The target was a DNA-directed RNA polymerase sigma-70 factor from Bacteroides, possibly a single domain of it, with the sequence: MEIDNQILIQLYDKIRQDDSKAFESLYHLMYKRLYSVANMILEYRELNEEVLEEVFTSLWVNRHKSVVENVFTYLYVLTKNKAIDTKRKEDRWAYLTLEDVHDDLLCTSATPEAAIVSKEELHIIHSIIKGLPEKRRNVLMLTKYHGLKIKEVADILGISVKTVDNHLAAAIRDIQEALKEKGIDKTSQMRIMGWLL

The starting design was a minibinder of 76 residues: MSKLTKEIKQLFDLLYRLFLPGLGELKKKIDAAESEEEILEVLEDAYDEAIEKGNYKKARKIYRFYRMVKKLKAEQ

The predicted pose of the binder on its target:
């Protein structure tokens, strides 16, 4: 169904005047269209929703900056660009897995596109994961690298779903505590954990 | 309280209504904060609690807002 561009312009003008109801109206009007744009790249509901949250956050935060002449095109381009960026981040576990497969590798040829986490931080994370108790490491890798559901992991390992959940929670806590013990500041700890989770 | 602190509170209120239901206790703590630094501390504590409870989706949402606050503060 076509969206009247005049309605979009009016809502955007009101948003630029700090009108939060206009912001909510624009969200509801555009949600399905922008969701479809993100989904063409990500094909994953939770990530699509995160992209939309970031798009609308950016619209609000930047509402007083330069005037946007075509609101639909602006939101479309921002959604597409953010979905592409999110897609790149989801490849991060393939990078860590290459280091695990090659026992002597300390660093992969990871590109600067993973600038969210430095080469030094990747070495630290890899060392921490290798130091996990075997059962915790196995559950972490099966859930995050192989993308298996908790029930599938339980079947493979011959343990209960509750035990898988406990191992995963323990692995995540072990990583968080190891980052703290290495003197990594709180902001960096949260950034690294956000990258892993 | 600073203009930035007020802006951050308004942003959380908008996101809470549209994207972040179930964070009512966090919203109360953010509303009570008097500075950007207090908001960041509230978010860090809430993040740690979510991790301890195994609520990783909640922790991720809290982290994403925390990152936005850090970005806004850096642009000052």
């Amino acid at each position: 169904m076509e969206i009247d561009n005049q309605i979009l312009i009016q809502l955007y003008d009101k948003i630029r005047q700090d009108d939060s109801k206009a912001f909510e109206s624009l969200y509801h009007l555009m949600y399905k269209r922008l969701y479809s744009v993100a989904n063409m790249i990500l094909e994953y509901r939770e990530l699509n929703e995160e992209v939309l949250e970031e798009v609308f956050t950016s619209l609000w935060v930047n509402r007083h900056k330069s005037v946007v002449e075509n609101v639909f095109t602006y939101l479309y381009v921002l959604t597409k660009n953010k979905a592409i960026d999110t897609k790149r981040k989801e490849d991060r576990w393939a990078y860590l897995t290459l280091e695990d497969v090659h026992d002597d590798l300390l660093c992969t040829s990871a590109t600067p596109e993973a600038a969210i986490v430095s080469k030094e931080e990747l070495h630290i994370i890899h060392s921490i994961i290798k130091g996990l108790p075997e059962k915790r490491r196995n559950v972490l890798m099966l859930t995050k690298y192989h993308g298996l559901k908790i029930k599938e992991v339980a079947d493979i390992l011959g343990i209960s779903v509750k035990t898988v959940d406990n191992h995963l929670a323990a692995a995540i806590r072990d990583i968080q505590e190891a980052l703290k013990e290495k003197g990594i500041d709180k902001t960096s700890q949260m950034r690294i954990m956000g990258w892993l989770l | 309280m600073s203009k930035l602190t007020k802006e951050i509170k308004q942003l959380f209120d908008l996101l809470y209504r549209l994207f972040l239901p179930g964070l009512g206790e966090l919203k109360k703590k953010i509303d009570a904060a008097e500075s950007e630094e207090e908001i960041l501390e509230v978010l860090e504590d809430a993040y740690d609690e979510a991790i301890e409870k195994g609520n990783y989706k909640k922790a991720r949402k809290i982290y994403r807002f925390y990152r936005m606050v850090k970005k806004l503060k850096a642009e000052q």

The site was mostly helical and had two parts. One combined the target's aromatic F23, Y27, F56 and W60 with a run of acidic residues, E46, E50, E53 and E54. The other lay further along the target chain, around I172, K186 and M190. The binder laid its first helix against the aromatic residues and its third against M190, while its fourth reached both parts. All structures and binding effects described here were computed, and none was measured. Each step applied one or more swaps to the working design, the best found up to that point.

The first step, K57H+R64S, was predicted to weaken binding greatly. In the binder's fourth helix, K57 had formed a salt bridge with target E46, and R64 had done the same with target E53 and E54 while lying against E50. The variant could not be placed reliably on the target. Histidine is mostly neutral and serine is short and uncharged, so lost charge pairing was a likely cause, although the two swaps could not be judged separately.

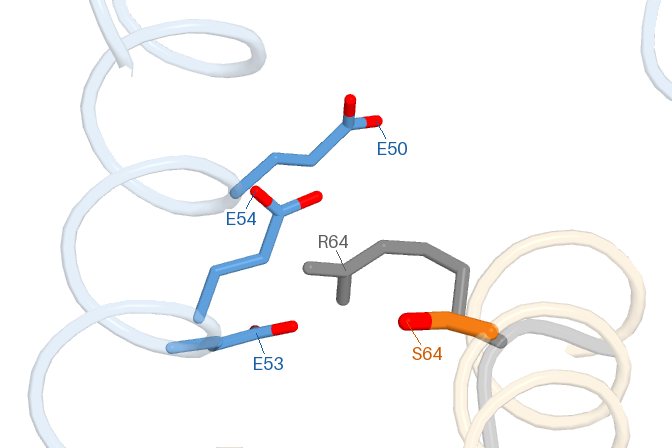
The R64S swap beside target E50, E53 and E54, with the old side chain in gray, the new one in orange and target residues in blue. Each close-up shows one of several predicted models, with close polar atoms joined by dashes; some don't hold up in repeat predictions, and the text doesn't count them.

L15Q made a poorer predicted binder. The leucine, in the binder's first helix, had only grazed target E53 and T57, whereas glutamine rested on E53 and hydrogen-bonded to T57. However, binder F19 lost contact with target L52 and F56, and binder R67 lost its salt bridge to target E54. The new polar contact apparently did not repay the disturbance around it.

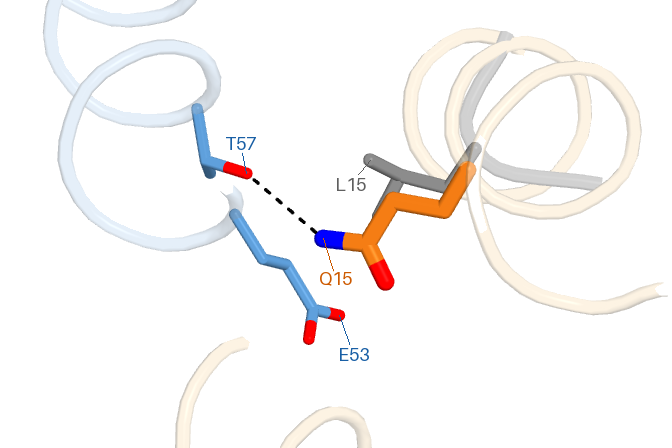
Binder L15Q with target E53 and T57.

G22D was predicted to improve binding and entered the working design. Neither residue at this loop position held a steady contact with the target. Elsewhere, binder R60 gained a hydrogen bond to the backbone of target L197, while binder R60 and R64 lost some contacts with target E50 and E54. These shifts did not clearly explain the gain.

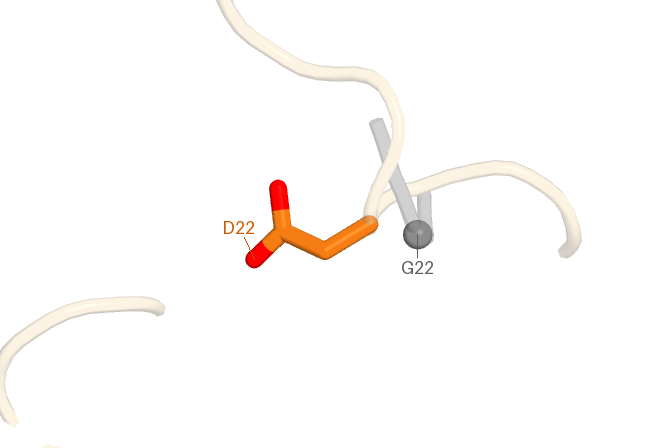
Binder G22D, with no target residue close enough to be drawn.

With L14P+Y66P, the design was predicted to bind much more weakly. Proline at binder position 14 still touched target S20, F23 and W60, as leucine had. At position 66 it kept target M190 but lost the tyrosine's hydrogen bond to T187. Contacts along the first helix also shifted, and binder E7 lost its salt bridge with target R63. Proline cannot donate the backbone hydrogen bond that a helix needs, so either swap may have distorted its helix.

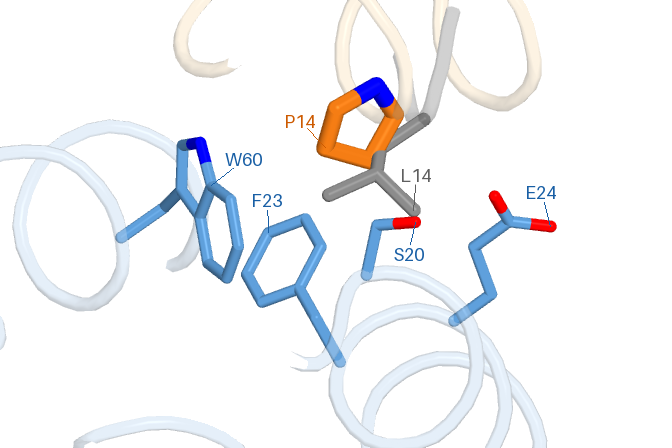
Binder L14P with target S20, F23, E24 and W60.

L11F+L14R was far inferior by the score, and no dependable binding arrangement emerged. Binder L11 had lain on target T57, W60 and V61, and L14 on target S20, F23 and W60. The swaps brought extra bulk and a positive charge to a largely nonpolar surface, and either could have spoiled the fit.

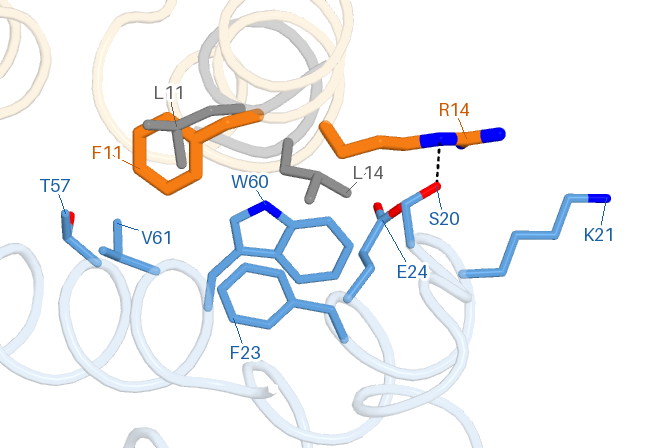
Binder L14R and L11F with target S20, K21, F23, E24, T57, W60 and V61.

E7M+L14N+R60W was likewise predicted to impair binding severely, leaving the binder's position uncertain. Binder E7 had paired with target R63, and binder R60 had paired with target E50 and hydrogen-bonded to the backbone of G194 and L197. Methionine and tryptophan cannot form salt bridges, and asparagine is a polar substitute for a leucine nestled among aromatic rings. No single swap could be assigned the loss.

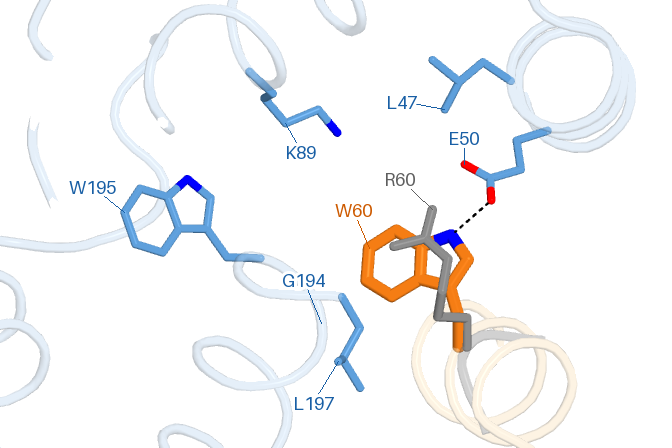
Binder R60W with target L47, E50, K89, G194, W195 and L197.

F19L alone produced a much poorer predicted binder, again without a reliable placement. The phenylalanine, at the end of the binder's first helix, had sat among target Y27, L52, E53 and F56. Since leucine is also hydrophobic, the result suggested that this pocket needed the size or flat shape of the ring as well.

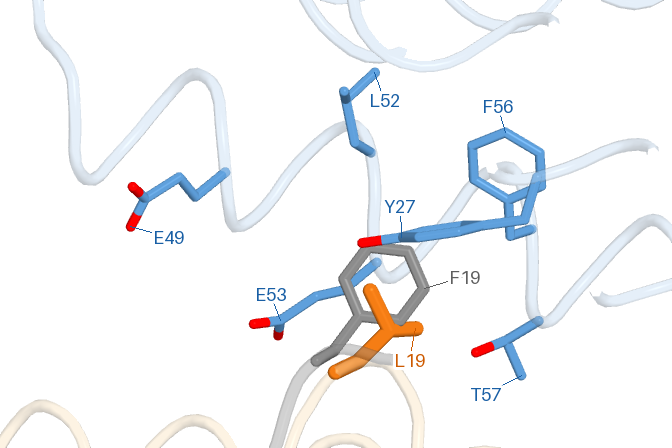
Binder F19L with target Y27, E49, L52, E53, F56 and T57.

L11F, now without a partner swap, was predicted to bind far more weakly. Phenylalanine touched the same target residues as leucine, T57, W60 and V61, but binder Q10 lost its hold on W60, and binder K71 came near the like-charged target K65. The contacts accounted only weakly for so large a drop, though the ring may have been too bulky to let the helix settle. This swap was therefore damaging even without L14R.

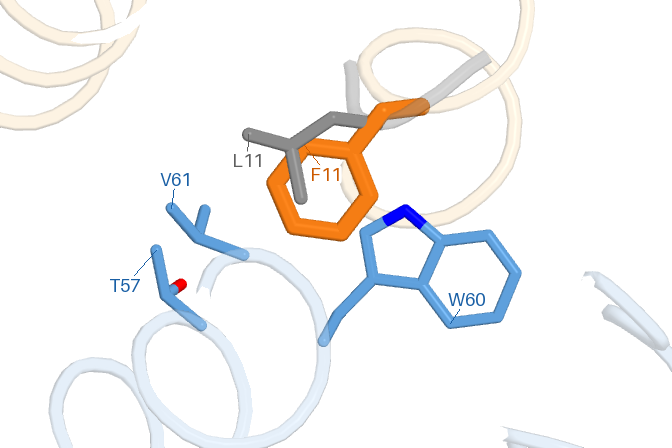
Binder L11F with target T57, W60 and V61.

L20Y+Y47F was predicted to strengthen binding, and both swaps were kept. In the binder's loop, L20 had scarcely reached target E53, whereas tyrosine lay against it and formed a hydrogen bond. In the third helix, Y47 had touched target M190, and phenylalanine extended this contact to M193 and L197, a nonpolar patch plausibly suited to a ring without a hydroxyl. Binder D48 also gained a hydrogen bond to target Q176, although binder Y66 parted from target T187. The credit could not be divided between the swaps.

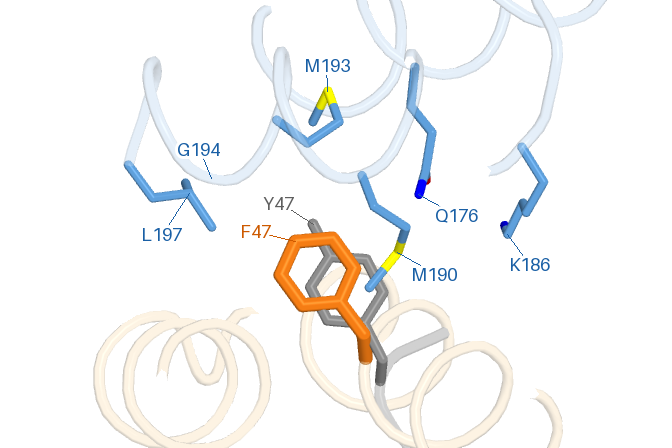
Binder Y47F with target Q176, K186, M190, M193, G194 and L197.

Y56L+Y63N+M68Q, all in the binder's fourth helix, gave a better predicted binder and became the working design. Y56 had touched target I172 and L197, while leucine settled against L168, A169 and I172, a good chemical match for an aliphatic side chain. N63 exchanged the tyrosine's packing on target M190, R191 and G194 for a hydrogen bond to the M190 backbone. Q68 lay on target T57, as methionine had. Binder I51 and E52 also engaged target R173, so removing two large rings may have let the surfaces meet more closely, but no swap was isolated.

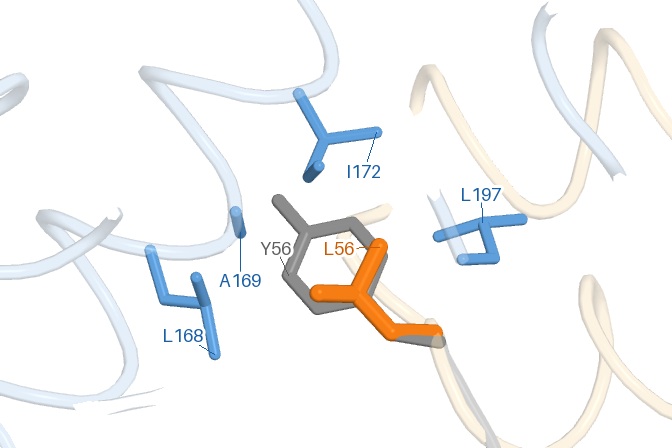
Binder Y56L with target L168, A169, I172 and L197.

E7K+Y20L+R64Y was predicted to weaken binding. Lysine at binder position 7 lost the salt bridge to target R63, whose charge it shared, and leucine at position 20 gave up the tyrosine's contacts with target E53. Binder Y64 rested on target E54 and T57 but could not replace the arginine's salt bridges with E50 and E53. Each swap removed a polar interaction, and any of them may have contributed.

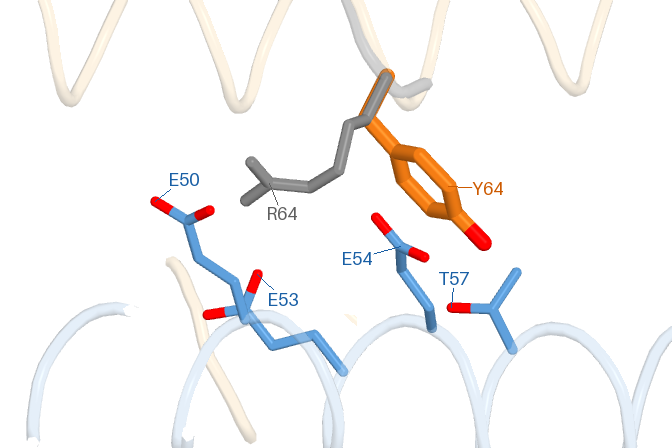
Binder R64Y with target E50, E53, E54 and T57.

For L14P+F19N+Q68N, predicted binding was much weaker. Binder P14 retained the leucine's neighbours, and N68 still touched target T57. Binder N19 hydrogen-bonded to target Y27 but no longer reached L52, E53 or F56, and binder Q10 and L18 lost target W60 and F23, respectively. A poorly filled pocket and a proline within the helix were both plausible causes, consistent with earlier steps.

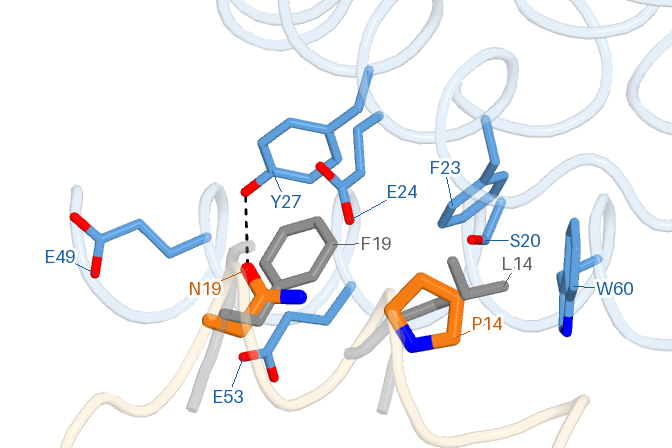
Binder L14P and F19N with target S20, F23, E24, Y27, E49, E53 and W60.

Q10T left predicted binding essentially unchanged and was not adopted. Threonine in the binder's first helix lay against target W60 just as glutamine had, suggesting that this contact did not require the longer side chain.

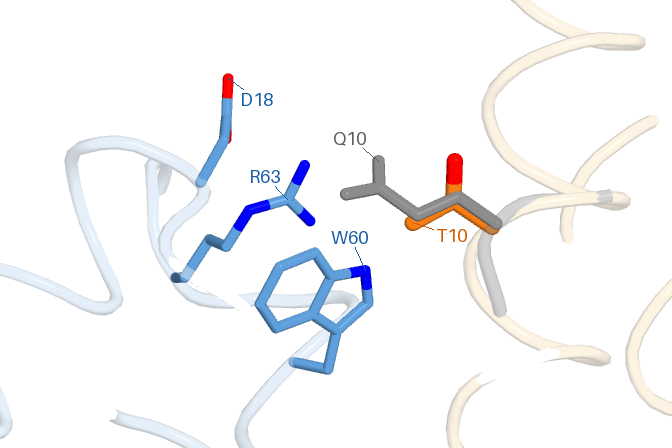
Binder Q10T with target D18, W60 and R63.

Q10T+R67Q was also about level with the working design by the score, and was set aside. Binder T10 again touched target W60. In the fourth helix, R67 had only brushed target G194, whereas glutamine hydrogen-bonded to the backbone of target M190, and binder R64 regained a salt bridge with target E54. The added contacts brought no evident predicted benefit.

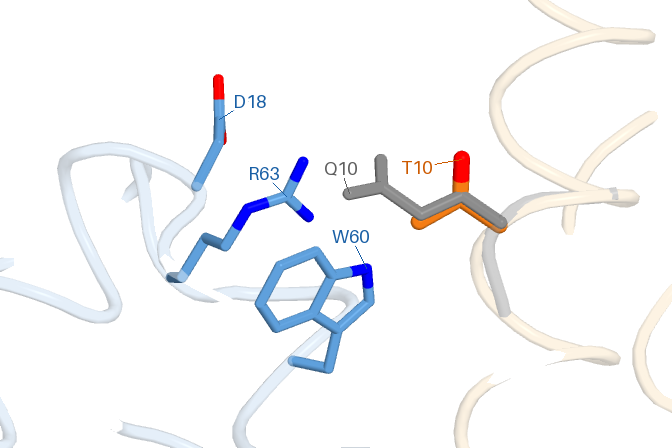
Binder Q10T, made together with R67Q, beside target D18, W60 and R63.

L18P+K57R+E75A was predicted to impair binding. Binder L18 had covered target F23, E24 and Y27, but proline reached only Y27. Binder R57 preserved the salt bridge to target E46 while approaching the positively charged target R45, and binder A75 lost the glutamate's salt bridge with target K65. Reduced packing and less favorable charge pairing could each have played a part.

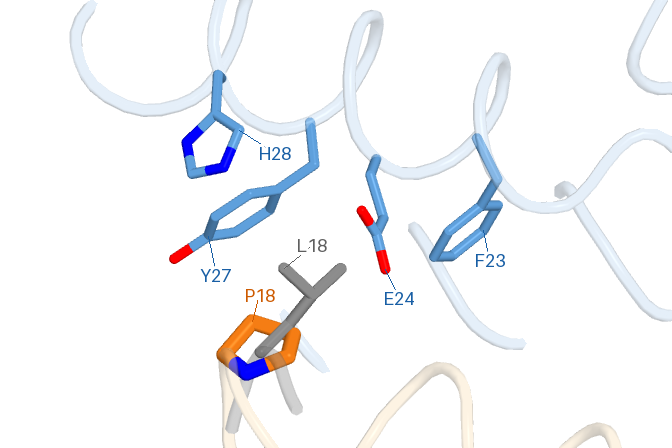
Binder L18P with target F23, E24, Y27 and H28.

The best design overall carried L20Y+G22D+Y47F+Y56L+Y63N+M68Q. It was predicted to bind far more tightly than the starting design, with a confidently modelled interface, and had the sequence: MSKLTKEIKQLFDLLYRLFYPDLGELKKKIDAAESEEEILEVLEDAFDEAIEKGNLKKARKINRFYRQVKKLKAEQ

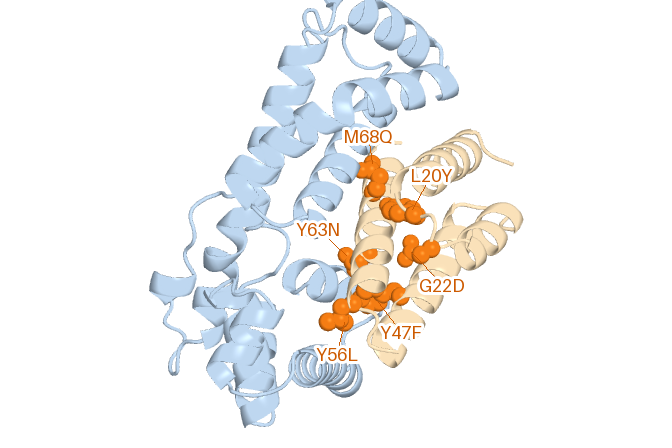
The whole final complex, with the target in pale blue, the binder in pale orange and side chains that differ from the start as orange spheres.

Taken together, the predictions favored a closely fitted nonpolar face on the binder's first helix. Single swaps gave the firmest evidence: phenylalanine at 19 for the pocket formed by target Y27, L52 and F56, leucine rather than a larger ring at 11 near target T57, and leucine rather than glutamine at 15. Leucines at 14 and 18, over target F23, were supported only by combined swaps. At the other part of the site, the favored binder had F47 against target M190, M193 and L197, L56 against target L168, A169 and I172, and a small polar N63 at the M190 backbone.

Around these patches, the predictions favored complementary polar groups, again on combined evidence: binder K57, R60 and R64 facing the target's glutamates, Y20 bonded to target E53, and E7 and E75 opposite target R63 and K65. Aspartate was preferred at binder position 22 despite making no steady contact, while positions 10 and 67 tolerated the polar substitutes tried. The changes to avoid, on these predictions, were proline in the contacting helices, polar or ill-sized residues on the nonpolar face, and the removal of charges paired with the target.